The target was an N-acetyltransferase from Vibrio pectenicida.

Target sequence: MIIATHRTLLVPYNESLQSEFLMLNYCTMNRMQMDDYHTVSSAKPLFLRILHDPNIYALAVLDNHSRDYIGHVCIYHLDERPELGFLFDKAYWGQGIGSEVLKAFLPKALHDLNLHQVTTTVESNHIPSIRIVEKLGFKRLKDSAYPNPACLQYIFTSCEVEAAL

Starting minibinder: QLLPGFDYIQHMVDTAPQVFPFLLREGIDPKIVAANEKEFNDRAAELSAKAKTPEENFEGRRELKKLLRKQIDQVLP

The two are predicted to dock like this:
Amino acid sequence: MIIATHRTLLVPYNESLQSEFLMLNYCTMNRMQMDDYHTVSSAKPLFLRILHDPNIYALAVLDNHSRDYIGHVCIYHLDERPELGFLFDKAYWGQGIGSEVLKAFLPKALHDLNLHQVTTTVESNHIPSIRIVEKLGFKRLKDSAYPNPACLQYIFTSCEVEAAL
Amino acid sequence: QLLPGFDYIQHMVDTAPQVFPFLLREGIDPKIVAANEKEFNDRAAELSAKAKTPEENFEGRRELKKLLRKQIDQVLP
Repeated sequence: MIIATHRTLLVPYNESLQSEFLMLNYCTMNRMQMDDYHTVSSAKPLFLRILHDPNIYALAVLDNHSRDYIGHVCIYHLDERPELGFLFDKAYWGQGIGSEVLKAFLPKALHDLNLHQVTTTVESNHIPSIRIVEKLGFKRLKDSAYPNPACLQYIFTSCEVEAAL
Repeated sequence: QLLPGFDYIQHMVDTAPQVFPFLLREGIDPKIVAANEKEFNDRAAELSAKAKTPEENFEGRRELKKLLRKQIDQVLP
């Protein structure tokens, strides 16, 4: 599935994007939310999972004009507790691109995957990620038994579920 | 909109060299990896010296990313 926004295209991964994905993960300052994907040694196994694991729904984010690879969005653990992850190239921060992408991705992904809720985890001191997820309508979970105290958990509920109440 | 005061070329220089140890770990010929690392560093120095504006600095980073992608694509299956 391809999703178009004003400035971006969200496209399925294929093998040709391996080098772009590896480079995105080499820039540790690009991290907004993904705890376990910080090292070069883990990025190649993760890319293979993105291609082959049915419990990961992931799209590559491209600049709509230049077609430069600028980021990654996903929902993982589809067979357990679905969790939103995203990672954007530092060169594209501060332009509202993260919010633009996630506003298009999240409703479409929840609809296509028949999901009513998704969680996400952000570092407690990473203000840009906190602002993005709160603007998207995620609500903070205070009673979560999350093992890492430096992180905050958030939950998003589908608008279709909220409207039915 | 560009991040104020952010050196895009230098950020790429600071973080991209982690690619080269990864390529060695994948079994790529050390002479090829060393040549690629030298090429990357030489190009980064050239682009950094040329960049007069934040926009030129951002474009320099894009050129380095393209070079690094080409280097990875040439050696990984």

All structures and binding effects here were predicted by computer, not measured in experiments.

The first design combined H11N and L76R, and predicted binding weakened relative to the starting minibinder, which remained the baseline, or best design so far. The binder's His11, on helix 1, had rested against target Lys90, while its loop residue Leu76 only grazed target Gln18 and Leu22. The new design could not be placed reliably on the target, and the effects of the two mutations could not be separated.

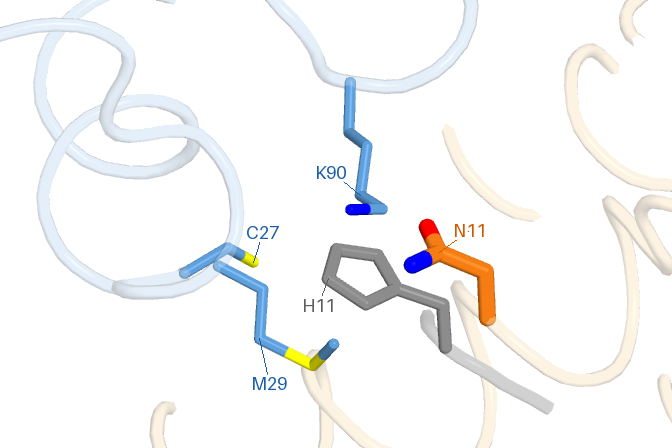
H11N near target Cys27, Met29 and Lys90, with the old side chain in gray, the new one in orange and target residues in blue. Throughout, dashed lines are the polar contacts of just the one model drawn; the text follows the consensus of the predictions, so the two can differ.

Under R61I, modelled binding to the target was worse. Arg61, on the binder's helix 3, had formed a salt bridge with target Asp89 and leaned on target Ala91. Isoleucine, shorter and uncharged, only brushed that alanine, so it probably gave up the charge pair without adding useful packing. The bridge from binder Lys65 to target Glu20 also disappeared.

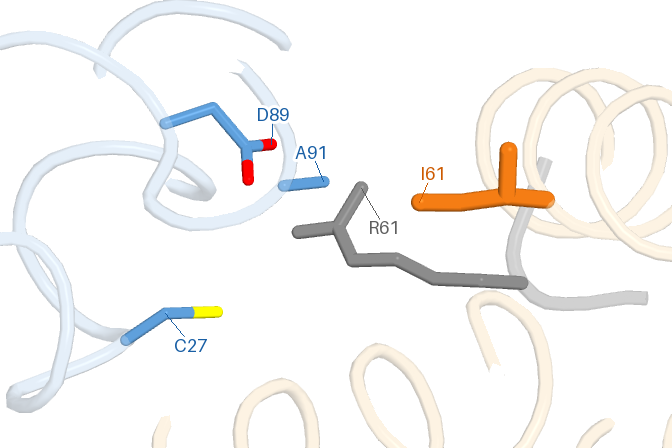
R61I beside target Cys27, Asp89 and Ala91.

I72M raised predicted affinity far above the baseline. On helix 3, the binder's Ile72 had sat against Ser19 and Met23 of a target helix. Methionine kept both contacts and also reached target Leu22, suggesting that a longer, flexible hydrophobic side chain fitted this surface more closely. This design became the baseline.

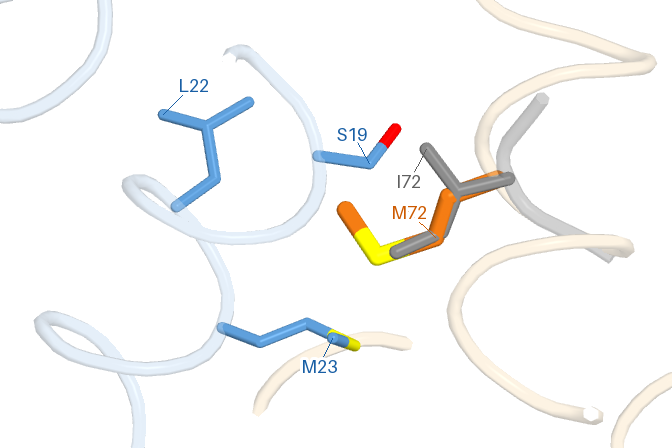
I72M with target Ser19, Leu22 and Met23.

R69F was flagged as probably binding far more loosely than the baseline. The binder's Arg69, also on helix 3, had made a salt bridge with target Glu20, lain against that residue and Met23, and hydrogen bonded to the target backbone at Ser16. No dependable pose emerged with phenylalanine, plausibly because its ring could replace neither polar interaction.

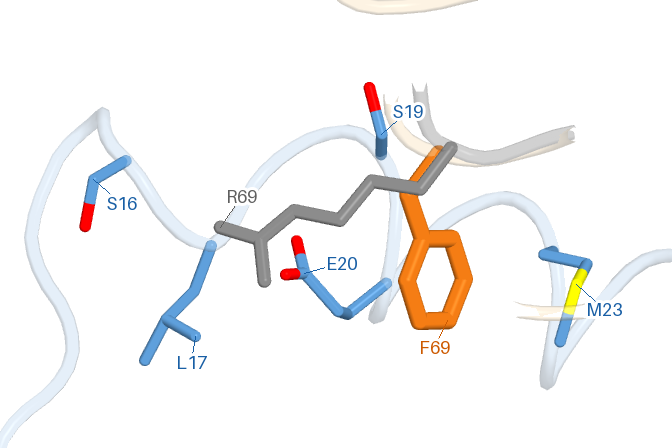
R69F among target Ser16, Leu17, Ser19, Glu20 and Met23.

For H11Y with Q18E, both on helix 1, the prediction was weaker binding than the baseline. Binder residue 11 still lay against target Lys90, and binder residue 18 against target Tyr26. These unchanged contacts did not explain the decline or show which mutation was responsible.

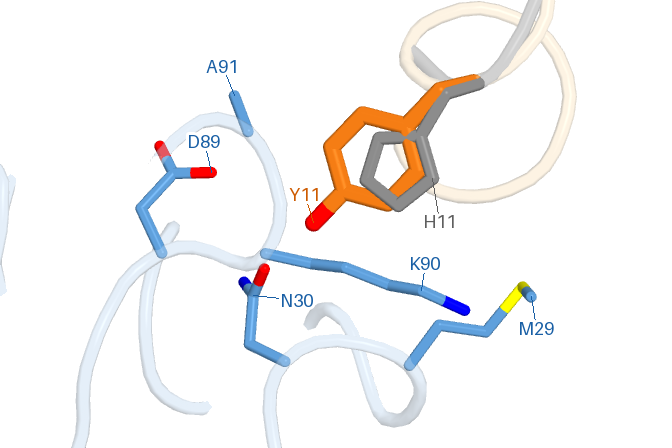
H11Y alongside target Met29, Asn30, Asp89, Lys90 and Ala91.

Under M72F, computed binding was far worse, so methionine stayed. Phenylalanine touched the same target residues, Ser19, Leu22 and Met23, leaving no lost contact to blame. A rigid ring may have fitted less comfortably than a flexible chain among the side chains surrounding it in this design.

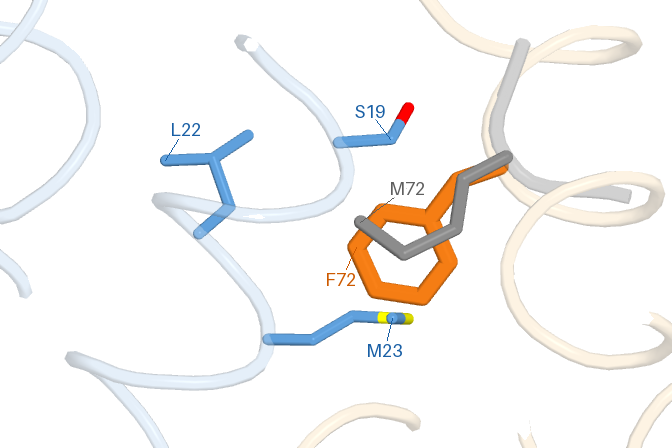
M72F next to target Ser19, Leu22 and Met23.

Together, K65Q and M72E lowered predicted affinity far below the baseline, and no reliable complex emerged. The binder's Lys65, on helix 3, had bridged target Glu20 and Asp89, rested on Met23 and hydrogen bonded to the backbone of Tyr69. Glutamine removed its positive charge, while glutamate put a negative charge where binder Met72 had met a largely hydrophobic patch. Either could have been costly.

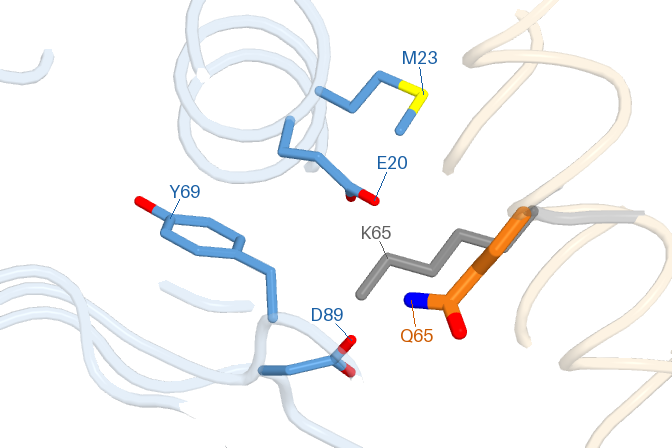
K65Q, overlaid on the earlier design's pose, with target Glu20, Met23, Tyr69 and Asp89.

R61F came out as probably binding more tightly than the baseline. Phenylalanine gave up arginine's salt bridge with target Asp89, but kept the contact with Ala91 and added Tyr92 in the same target loop. Since isoleucine had fared poorly here, the gain likely came from the ring's reach and flat face more than from hydrophobicity alone.

Nearby, binder Phe6 picked up target Ala91, and binder His11 traded its contact with target Lys90 for a hydrogen bond to Asp89. Binder Val19 lost touch with target Tyr26. The baseline now carried I72M and R61F.

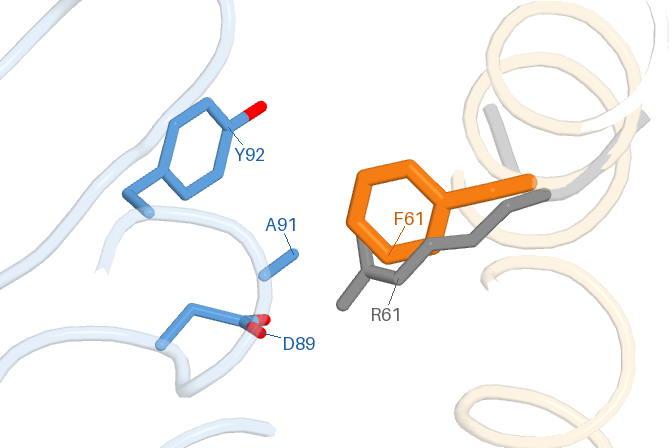
R61F with target Asp89, Ala91 and Tyr92.

With F58L, predicted binding weakened sharply relative to the baseline. The binder's Phe58, on helix 3, had only skimmed target Tyr92, and leucine made no lasting target contact. Binder Phe61 also lost its contact with that tyrosine, so Phe58 may have mattered by holding the neighboring ring in position.

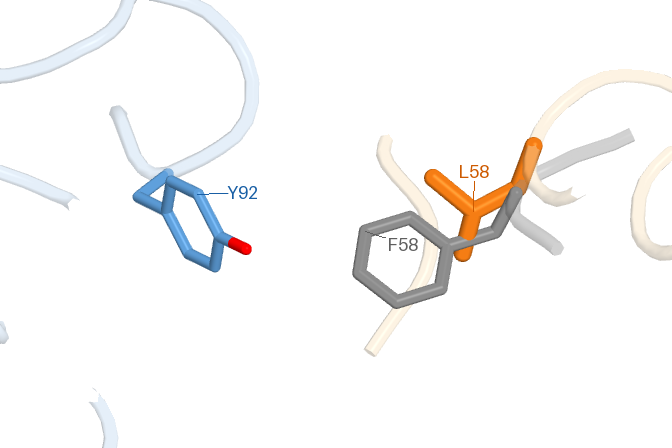
F58L near target Tyr92.

Under F6K and F61Y, modelled binding was worse. The binder's loop residue Phe6 had covered target Lys90 and Ala91, whereas lysine found no stable partner. Binder Tyr61 kept target Ala91 and hydrogen bonded to Asp89, but lost Tyr92. Elsewhere, binder Thr15 gained target Met29, and binder Lys65 lost its bridge to target Glu20. Reduced aromatic packing at either mutated site could have explained the result.

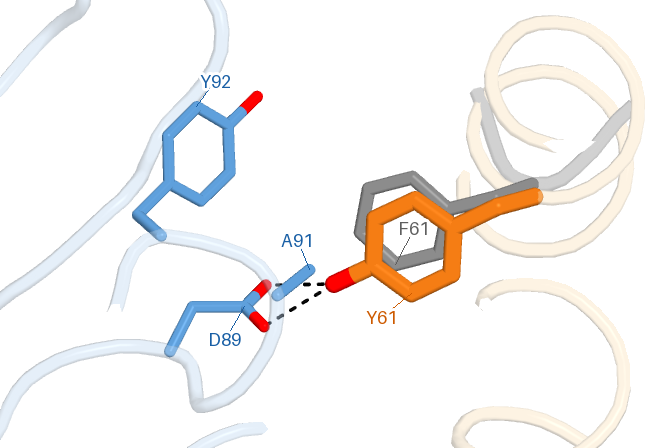
F61Y beside target Asp89, Ala91 and Tyr92.

T15I kept predicted affinity at about the baseline level and was not carried forward. Threonine and isoleucine at this helix 1 position both rested against target Cys27. Both are branched close to the backbone, and threonine's hydroxyl apparently contributed little that isoleucine could not make up.

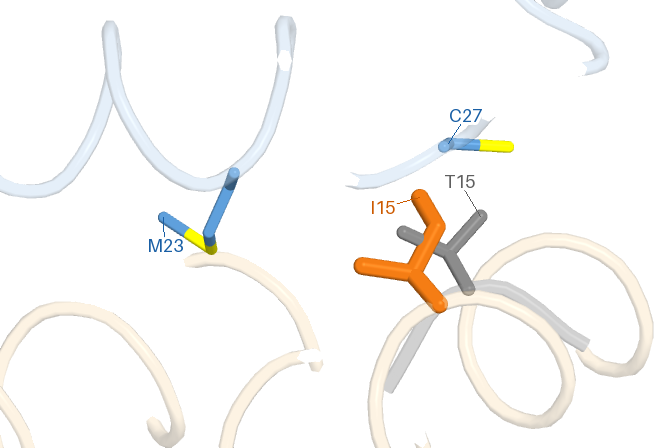
T15I with target Met23 and Cys27.

P54N was predicted to bind almost indistinguishably from the baseline, which stayed as it was. Neither proline nor asparagine at this helix 3 position made consistent contact with the target, which probably explained the tolerance.

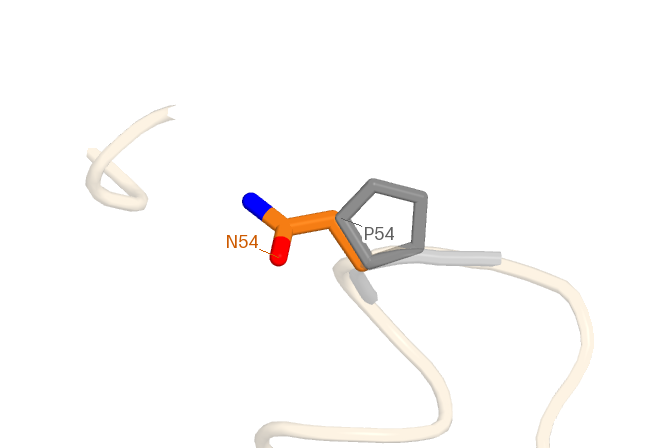
P54N, with no target residue close enough to be drawn.

For R62E, the prediction was much weaker binding than the baseline. The binder's Arg62, on helix 3, had formed a salt bridge with Asp68 in a target loop. Glutamate put a negative charge beside that aspartate, likely turning attraction into repulsion. The bridge between binder Lys65 and target Glu20 was lost too.

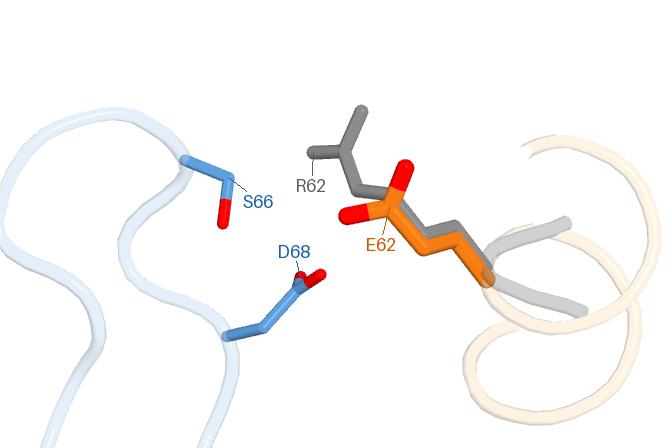
R62E near target Ser66 and Asp68.

Under R25V and F61L, computed binding was far worse. The binder's Arg25, on helix 1, had made glancing contact with target Tyr26, and valine made none that held. Binder Leu61 lost target Tyr92 and scarcely reached Ala91. Binder Phe6 and Lys65 also let go of target Lys90 and Glu20, respectively, although binder Arg62 gained packing against target Asp68. The result fitted a preference for a ring at position 61, but R25V may have shared the blame.

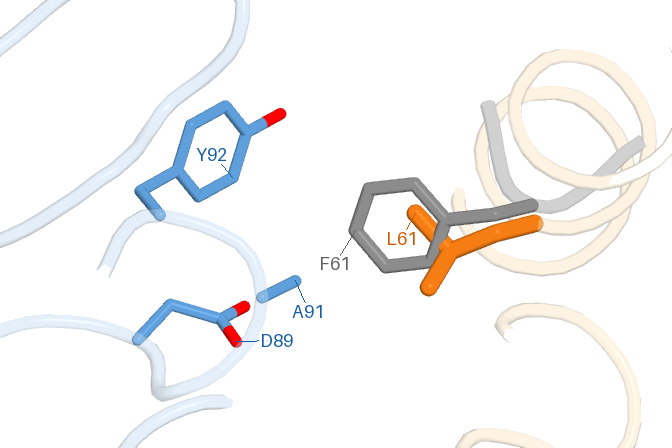
F61L alongside target Asp89, Ala91 and Tyr92.

M72S with D73T lowered expected affinity far below the baseline and left no trustworthy pose. On helix 3, binder Met72 had covered target Ser19, Leu22 and Met23, and binder Asp73 had hydrogen bonded to that same serine. A small polar residue at 72 probably sacrificed packing, and threonine at 73 may have disrupted the hydrogen bond, but this design could not distinguish the two.

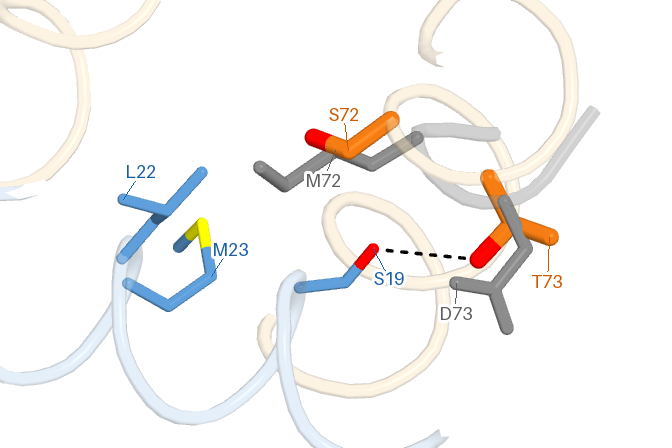
M72S and D73T with target Ser19, Leu22 and Met23.

F22M with M72F was flagged as probably binding more tightly than the baseline. On helix 1, the binder's Phe22 had touched target Leu22 and Tyr26, whereas methionine touched Tyr26 and Val40. Binder residue 72, now phenylalanine, left target Ser19 and Leu22, kept Met23 and gained Tyr26. Binder Val19 regained target Tyr26, binder Glu26 hydrogen bonded to it, and binder Asp14 met target Met29. Binder Lys65 lost its bridge to target Glu20, so that bridge appeared dispensable.

M72F alone had been strongly unfavorable. One reading is that replacing the binder's bulky Phe22 let the new ring settle against target Tyr26, although F22M was never tried alone. Both mutations entered the baseline.

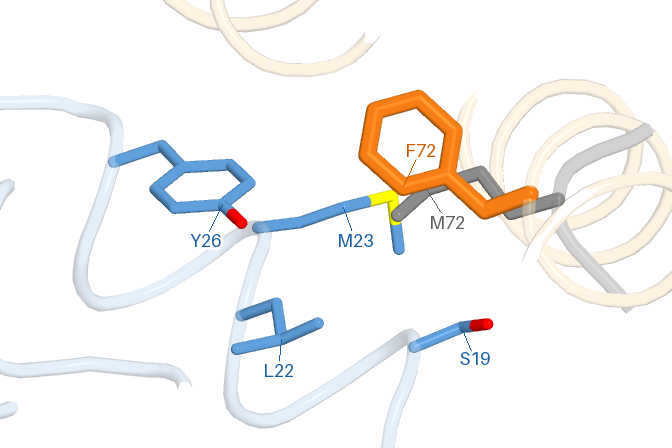
M72F among target Ser19, Leu22, Met23 and Tyr26.

With L3S, predicted binding was essentially unchanged, and the baseline kept leucine. The binder's loop residue Leu3 had lain against target Gly94 and Gln95. Serine instead hydrogen bonded to target Gln95 and the backbone of Trp93, so polar contacts seemed to roughly compensate for the lost packing.

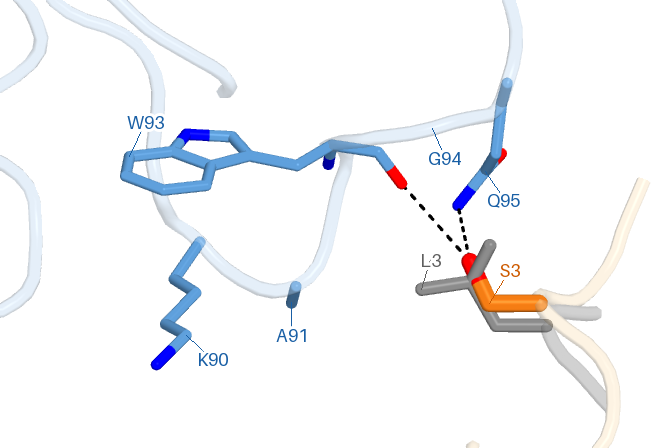
L3S beside target Lys90, Ala91, Trp93, Gly94 and Gln95.

Under D73Y, modelled binding was far worse. The binder's Asp73 had held target Ser19 through both side-chain and backbone hydrogen bonds. The tyrosine design could not be positioned with confidence, perhaps because a large neutral ring could not stand in for a compact hydrogen bond acceptor so near the target helix.

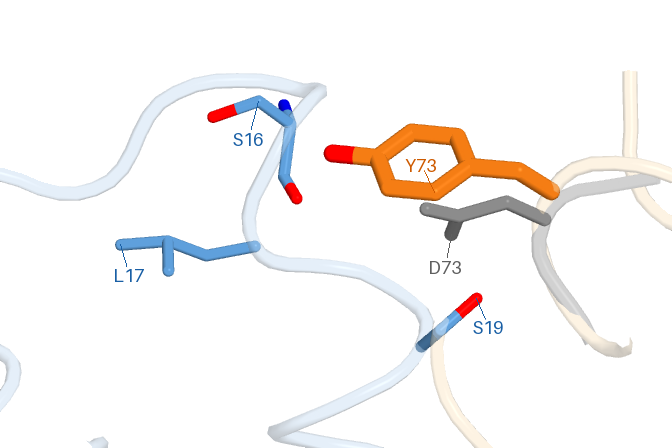
D73Y, overlaid on the earlier design's pose, with target Ser16, Leu17 and Ser19.

The best design overall carried F22M, R61F and I72F relative to the start. Its interface was modelled with confidence, and it was predicted to bind far better than the starting minibinder.

Final sequence: QLLPGFDYIQHMVDTAPQVFPMLLREGIDPKIVAANEKEFNDRAAELSAKAKTPEENFEGFRELKKLLRKQFDQVLP

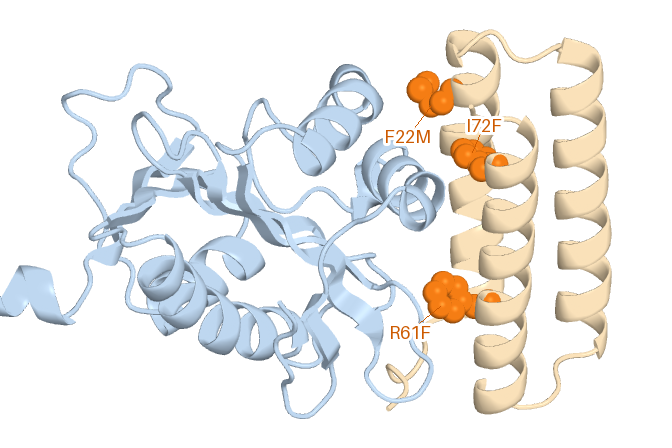
The whole final complex, with the target in pale blue, the binder in pale orange and side chains that differ from the start as orange spheres.

Against this target, the predictions favored hydrophobic packing in two places. At target Met23 and Tyr26, the best arrangement paired binder Phe72 with a flexible Met22, supported by binder Val19 and Leu68. When binder position 22 was phenylalanine, methionine was preferred at 72, so these positions are best chosen together. At target Ala91 and Tyr92, the predictions favored binder Phe61, apparently supported by Phe58, with binder Phe6 and Tyr8 also covering the alanine.

Around those patches, the favored design kept positive side chains facing the target's acids: binder Arg62 with target Asp68, binder Arg69 with target Glu20, and binder Lys65 with target Asp89, though that lysine was never changed alone. It also kept the small, polar Asp73 facing target Ser19 and His11 facing target Asp89. Binder positions 3, 15 and 54 each tolerated the one substitution tried.

On the binder, the predictions argued against a negative charge at 62, aromatic rings at 69 or 73, branched aliphatic residues at 58 or 61, and phenylalanine at both 22 and 72. Small polar or acidic residues at 72 also looked unfavorable, though that evidence came only from paired mutations.